# Reshaping a nanobody's interface with a NIPSNAP domain protein

How can a nanobody cover greasy side chains while satisfying the charges around them? This site, on a NIPSNAP domain-containing protein from Gammaproteobacteria, mixes aromatic and aliphatic surfaces with arginines, lysines and glutamates across helices, strands and loops.

Target sequence: MKTICKLLALSLLLSAASAWAQLKPYTDYEPSQEVTHITTVQVHANMIDDYLEGIRETWVASNKVAKELGHIKDYAVYVSELPSSGDFNVVLVQYFESAEKMQPSKERYDAFMKAWGKANEAKTRELVKNYPAMRDITGEYQLRRISFK

Starting nanobody: EVQLLESGGGLVQAGDSLRLSCAASGRTSRSKLTGWFRQAPGKEREFVAAIRSIGGNTYYADSVKGRFTISRDNAKNTVYLQMNSLKPEDTAIYYCAAKDQGGGMYIYNDALYYYWGQGTQVTVSS

This is the structural model for those sequences.
């Protein structure tokens, strides 16, 4: 009788401890409505300058237009200070104010194409086909910032 | 060395069905987004459909929604376009295209796809 009661009491204490260790969204931390899209890129050793020149006219220029249209909140390009220490040396970042803004939309696409123009589209087609020889895409992430309460 | 290979095009009658296949090999077998574009004579190339390799999300141009179905077989590294209720307006060269990223707000833009097949002709007679 007494030994069974002690084992039951210990089991209840272990269950209670497990419940207290669990963090709850919107109680213990706040997930942001914003989403950050990250592409990690391993540019081949002697290709970094050529790659950066290419994306300046394609990825960067197009994201500048997308930002002016309000389709993204911001964009960034990061170059690693330790290019040999991991599996990427360039990071391409787009900041979205919501997950909905990240979804495909014909209205946003049509507005982008109008602002971007045929000359920029043709240049992009020519430059983009060179990128697989310069680099590997090593990862793609969609991140939501959390803020601890 | 062929990276994306389309097949299944041909001449059919209005109302018929066709299934296009796009087999990926080499580097393109790891692509995260695969799509179909088409180009009719004298027209610009236009988006038809796309599918993500992860999650299986599908996207369609309004002109084909409800008639065309995109699907994938990961074991075969192959993407299919089932085209039902074909119309003369569907006559075009159909191109398979892919890119390494699965995301993107501008998936309708053909300039963002890195890998391209040679195309397969689809002709729909009235």
């Amino acid at each position: 009788m007494k030994t069974i009661c002690k084992l039951l009491a210990l089991s209840l204490l272990l269950s209670a401890a497990s419940a207290w260790a669990q963090l709850k969204p919107y109680t213990d931390y706040e997930p942001s409505q914003e989403v950050t899209h990250i592409t990690t890129v391993q540019v081949h050793a002697n290709m970094i300058d050529d790659y950066l020149e290419g994306i300046r006219e394609t990825w960067v220029a197009s994201n500048k237009v997308a930002k002016e249209l309000g389709h993204i909140k911001d964009y960034a390009v990061y170059v690693s200070e330790l290019p040999s220490s991991g599996d990427f040396n360039v990071v391409l970042v787009q900041y979205f104010e919501s997950a909905e803004k990240m979804q495909p939309s014909k209205e946003r696409y049509d507005a982008f194409m109008k602002a971007w123009g045929k000359a920029n589209e043709a240049k992009t087609r020519e430059l983009v086909k060179n990128y697989p020889a310069m680099r590997d895409i090593t990862g793609e992430y969609q991140l939501r910032r959390i803020s601890f309460k | 060395e062929v990276q994306l290979l389309e097949s299944g095009g041909g001449l059919v009658q209005a109302g018929d069905s066709l299934r296009l296949s796009c087999a990926a090999s080499g580097r393109t077998s790891r692509s995260k987004l695969t799509g179909w574009f088409r180009q009719a004579p004298g027209k610009e190339r236009e988006f038809v459909a796309a599918i993500r390799s992860i999650g299986g999300n599908t996207y369609y141009a309004d002109s084909v929604k409800g008639r065309f179905t995109i699907s994938r077989d990961n074991a075969k590294n192959t993407v299919y376009l089932q085209m039902n209720s074909l119309k003369p307006e569907d006559t075009a060269i159909y191109y398979c295209a892919a890119k390494d990223q699965g995301g993107g707000m501008y998936i309708y833009n053909d300039a963002l796809y890195y890998y391209w097949g040679q195309g397969t002709q689809v002709t729909v007679s009235s």

The binder makes most of its contacts through its CDR3 loop, where all changes lie unless otherwise noted. Numbering runs sequentially along each chain. All structures and binding effects are computed estimates, untested by experiment. Each mutant is built on and compared with the template, the best design so far.

## G104I/Y108M/Y115T

Is G104I/Y108M/Y115T predicted to be beneficial, detrimental or neutral?

Result: Detrimental. I104 settles against target M102, but M108 loses the tyrosine's contact with target K106, and T115 leaves target P132. The binder shifts, exchanging some polar contacts, and no single change can be blamed.

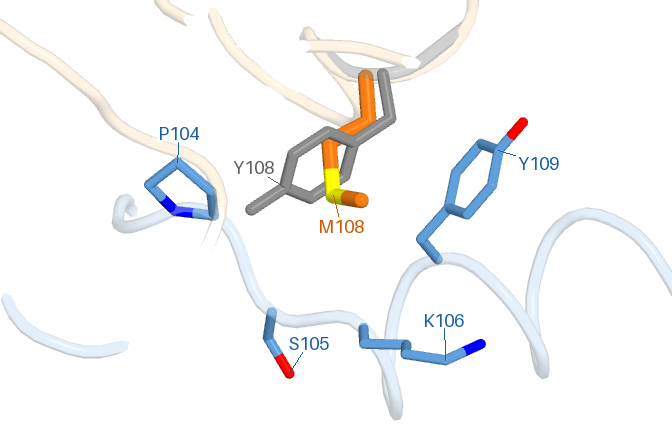
Y108M beside target P104, K106 and Y109, with the old side chain gray, the new one orange and target residues blue. Here and below, any dashes link polar atoms that lie close in one sampled model; the text counts only contacts that most of the models share.

## R27K/A111Q

What does R27K/A111Q do to the interaction?

Result: It is predicted to loosen it. In CDR1, K27 keeps arginine's charge but loses the salt bridge to target D136. Q111 adds a hydrogen bond to target W116, while binder Y106 loses contact with target Y109.

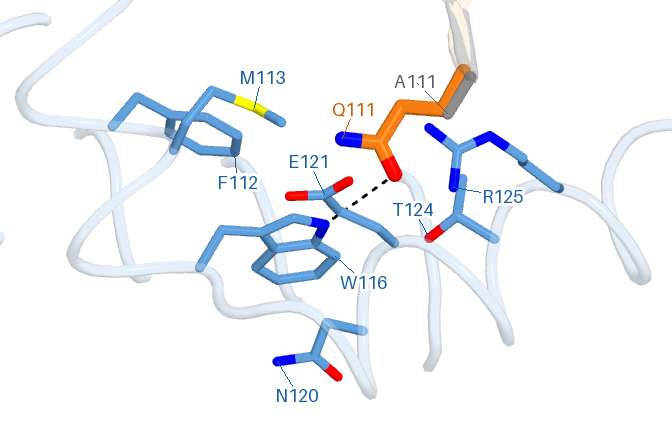
A111Q near target W116, E121, T124 and R125.

## G104A

Is predicted binding lower or higher after G104A?

Result: Higher. Glycine only grazes target M102 and P104, whereas alanine rests against the proline. Binder M105 also gains a backbone hydrogen bond with target M102. The methyl group probably fills a small gap and steadies the loop. This mutant becomes the template.

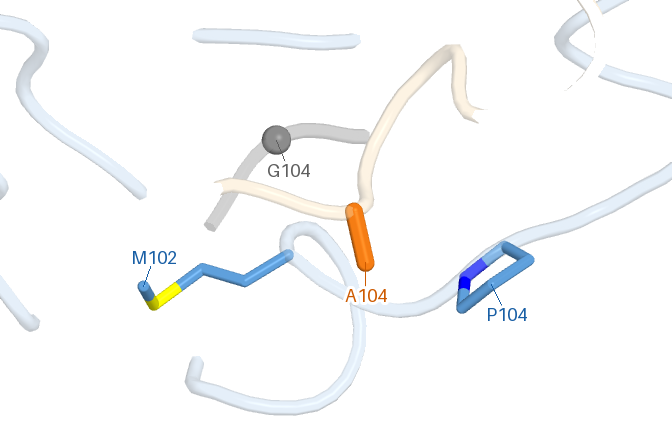
G104A beside target M102 and P104.

## G103T/M105W

Is G103T/M105W expected to keep, gain or lose binding?

Result: Likely to lose a great deal. In the template, G103's backbone bonds to target E140, and M105 lies against target I72 and F96. The mutant cannot be placed reliably. Branched threonine or bulky tryptophan may crowd the site.

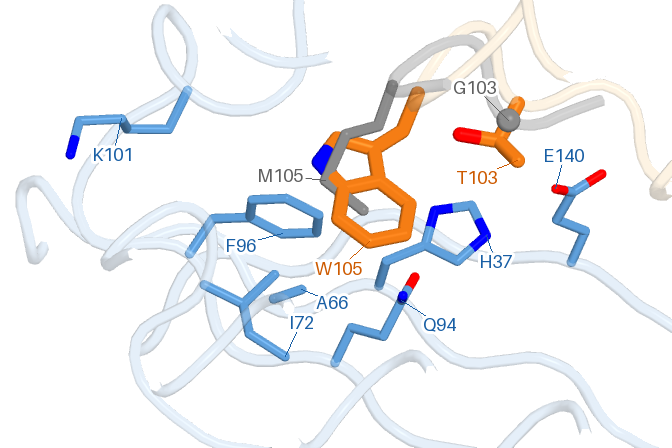
M105W and G103T near target I72, F96 and E140.

## D100Q/G103N/Y114H

Is D100Q/G103N/Y114H a weaker or stronger partner?

Result: Stronger, the prediction suggests. Q100 trades a salt bridge with target R135 for a hydrogen bond and touches target P132. N103 keeps the backbone bond to target E140, meets target H37 and hydrogen-bonds to target Q94. H114 extends from target V128 to P132. The changes share the credit and together enter the template.

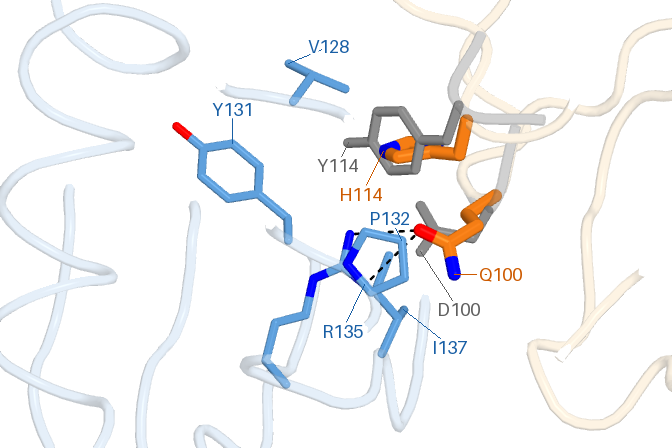
Y114H and D100Q near target V128, P132 and R135.

## Y106S

How does Y106S look for binding?

Result: Very poor, with predicted binding falling sharply. The tyrosine sits among target A66, Y109 and F112 and hydrogen-bonds to target H71. The mutant has no dependable placement, probably because serine is too short to fill that space or reach the histidine.

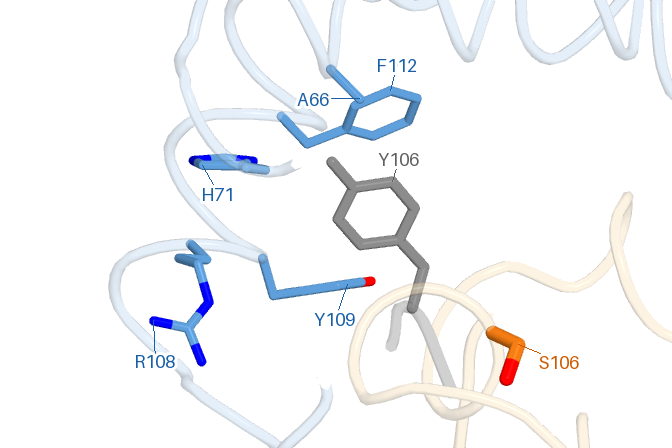
Y106S among target A66, H71, Y109 and F112.

## Q101N/M105I/D110Y

Which predicted label fits Q101N/M105I/D110Y: beneficial, detrimental or neutral?

Result: Strongly detrimental. The changes shorten a glutamine bonded to target T39, put a branched side chain where methionine meets target I72 and F96, and remove the charge paired with target R125. No reliable complex emerges, leaving the cause unresolved.

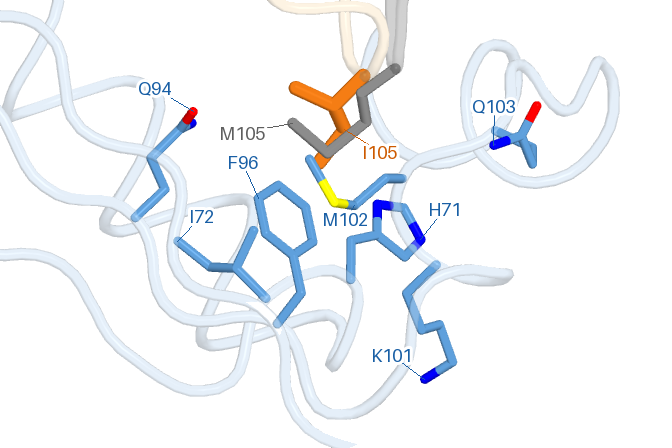
M105I near target I72, F96 and M102.

## Y115Q

What happens to the interaction with Y115Q?

Result: It loosens in the model. Tyrosine lies against target P132, while glutamine finds no lasting partner. A salt bridge from binder K32 to target E140 also disappears. An aromatic face probably suits the proline ring better than a flexible amide does.

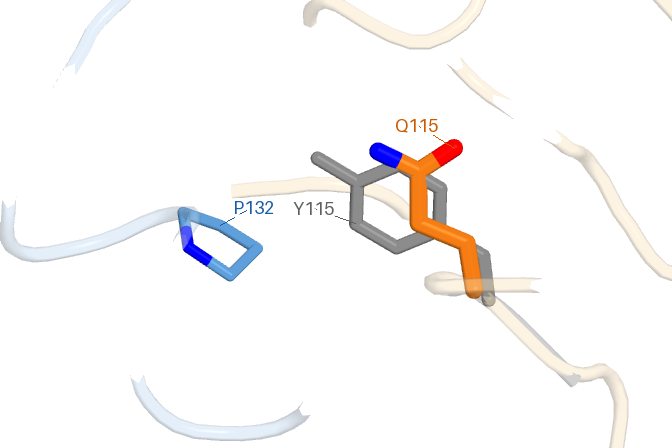
Y115Q beside target P132.

## Q100R

Does Q100R leave binding lower or higher?

Result: Much lower, by prediction. Glutamine touches target P132 and hydrogen-bonds to target R135, but the arginine mutant has no trustworthy placement. Aspartate and glutamine both pair with R135, so repulsion between positive charges is a plausible cause.

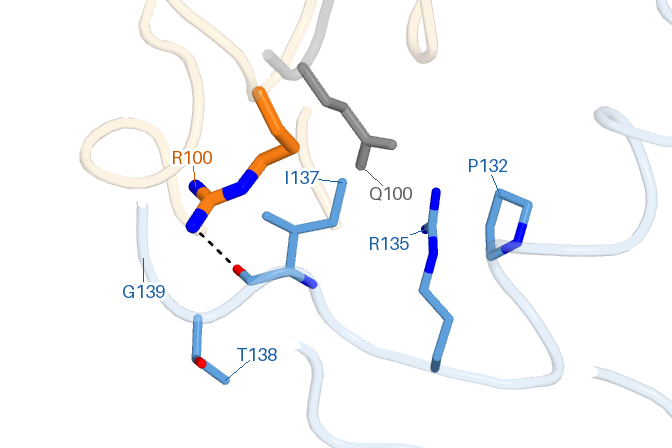
Q100R near target P132, R135 and I137.

## N103F

Should N103F be expected to keep, gain or lose binding?

Result: Likely to lose binding. Phenylalanine reaches target F96 and M102 but gives up the hydrogen bond to target Q94. Binder M105 loses its backbone bond to target M102, and binder K32 its salt bridge. The extra nonpolar contact apparently cannot repay these losses.

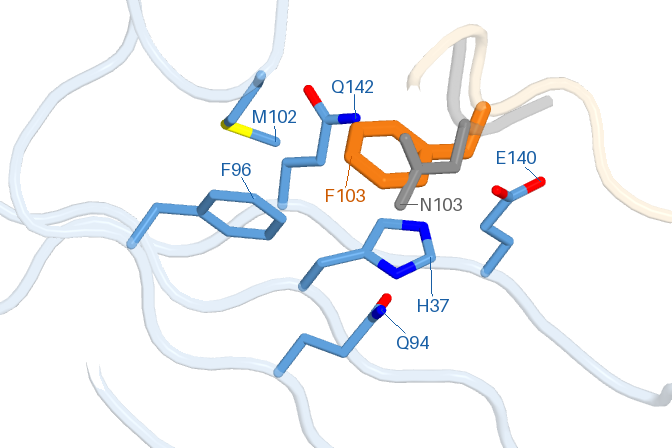
N103F among target H37, Q94, F96 and M102.

## G102S/H114E

Does G102S/H114E make a weaker or stronger partner?

Result: Stronger, as modelled. S102 keeps the backbone bond to target E140 and adds one through its hydroxyl. E114 stays against target V128 and P132 and forms a salt bridge with target R135, which binder Q100 releases as it meets target I137. Either change may drive the gain, and both join the template.

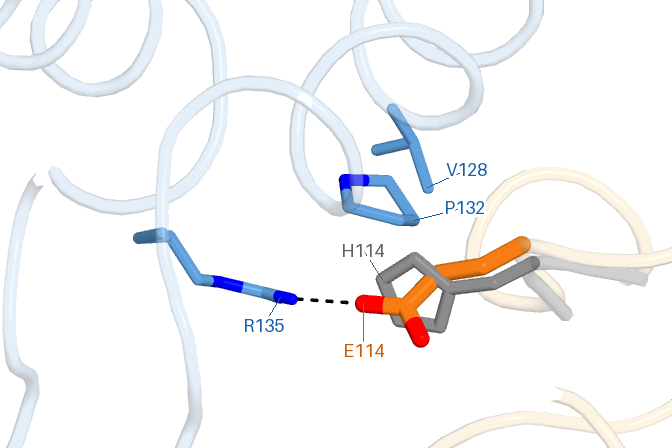
H114E beside target V128, P132 and R135.

## S102R/A104W/M105Y

What is the binding outlook for S102R/A104W/M105Y?

Result: Poor, with a large predicted decline. R102 loses serine's side-chain bond to target E140. W104 still meets only target P104, while Y105 adds target H71 but loses the backbone bond to target M102. Binder N103 also releases target Q94, suggesting that the combined bulk distorts the loop.

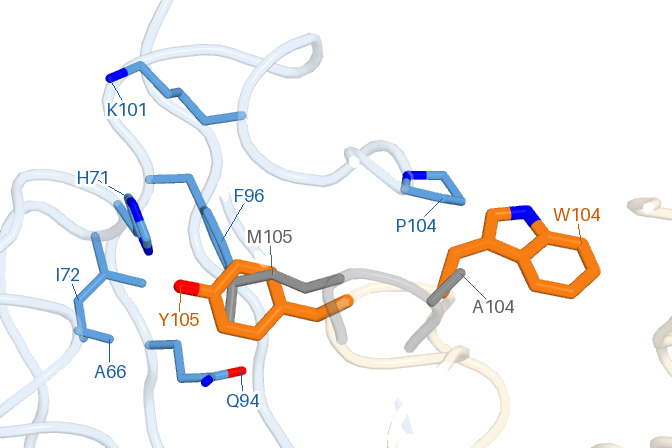
M105Y and A104W near target H71, I72, F96 and P104.

## S102G/N103L/A111G

Would S102G/N103L/A111G be predicted beneficial, detrimental or neutral?

Result: Highly detrimental. G102 lacks the hydroxyl that bonds to target E140. L103 exchanges the bond to target Q94 for nonpolar contacts, much as phenylalanine does. G111 gains a backbone bond to target E121 but leaves target T124 and R125. Any of these losses could contribute.

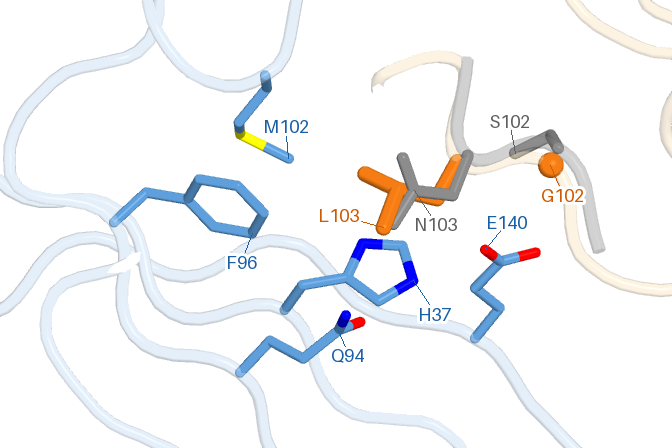
N103L and S102G near target Q94, F96 and E140.

## L112I

How does L112I affect the interaction?

Result: Not notably, as the predicted interaction holds. Both isomers only brush target V128, so their different branching probably matters little. The template keeps leucine.

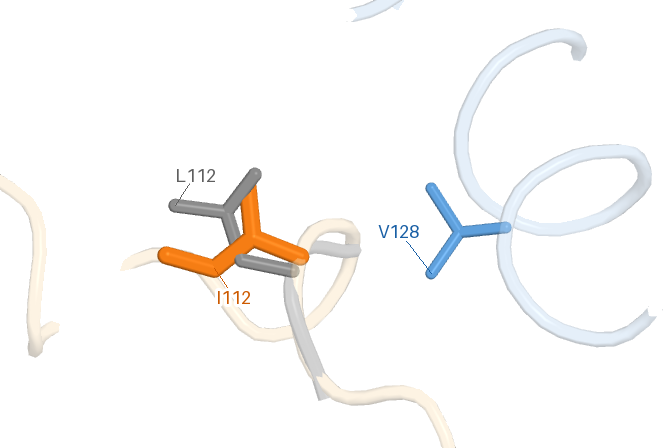
L112I beside target V128.

## Y59F/L112R

Is binding lower or higher with Y59F/L112R?

Result: Lower, in the prediction. In CDR2, F59 preserves the contact with target P104, while R112 merely skims target S62 and F112. Binder Y106 loses contact with target Y109, but the contacts do not show which change is responsible.

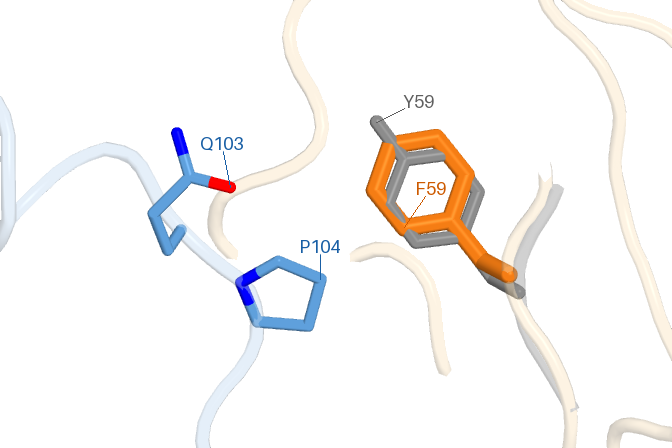
Y59F beside target Q103 and P104.

## M105F/Y106F/N109S

Is M105F/Y106F/N109S likely to keep, gain or lose binding?

Result: A large loss is predicted. F105 spreads to target A66 and H71 but loses the backbone bond to target M102. F106 cannot hydrogen-bond to target H71 and retains only target F112. S109 loses asparagine's bond to target E121. The polar losses may outweigh the wider nonpolar contact.

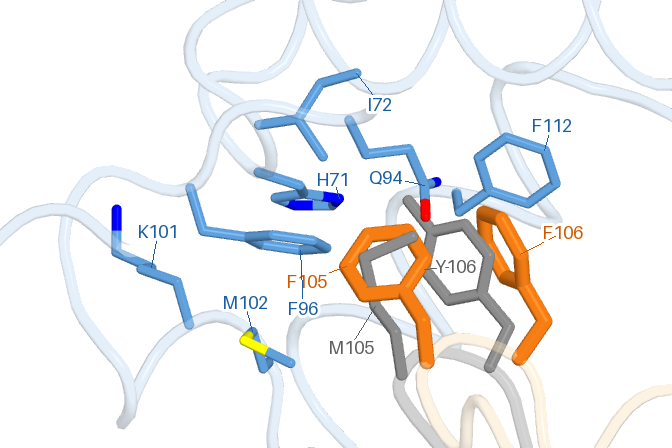
M105F and Y106F near target H71, I72, F96 and F112.

## The resulting design

The best design carries D100Q/G102S/G103N/G104A/Y114E. It is predicted to bind far better than the start, with a confidently modelled interface.

Final nanobody: EVQLLESGGGLVQAGDSLRLSCAASGRTSRSKLTGWFRQAPGKEREFVAAIRSIGGNTYYADSVKGRFTISRDNAKNTVYLQMNSLKPEDTAIYYCAAKQQSNAMYIYNDALYEYWGQGTQVTVSS

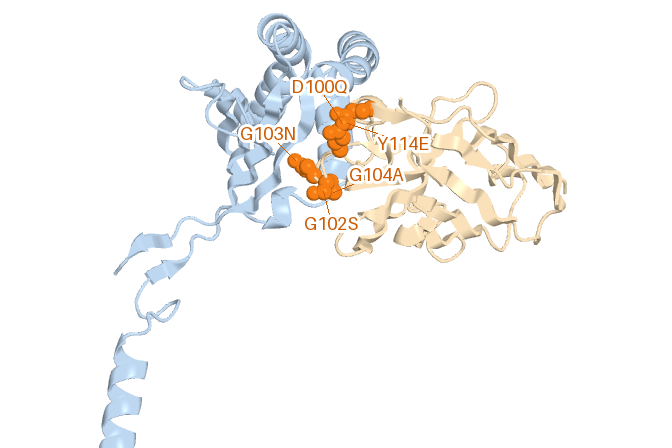
The final complex, with the target pale blue, the binder pale orange and side chains that differ from the start as orange spheres.

## What this target wants

The predictions favor a CDR3 with tyrosine at 106, in the hollow formed by target A66, H71, Y109 and F112, and at 115, against target P132. Alanine suits binder position 104, beside target P104. Methionine at 105 meets target I72 and F96, and every mutant replacing it fares far worse, though always with other changes present.

Around these contacts, the favored design has small polar side chains: S102 for target E140, N103 for target Q94 and N109 for target E121. Its acidic D110 and E114 pair with target R125 and R135. These preferences rest largely on combined changes.

The predictions argue against arginine at binder position 100, large nonpolar groups at 103, serine at 106 and glutamine at 115. Added bulk at 104 and 105 also looks risky, especially where it costs hydrogen bonds.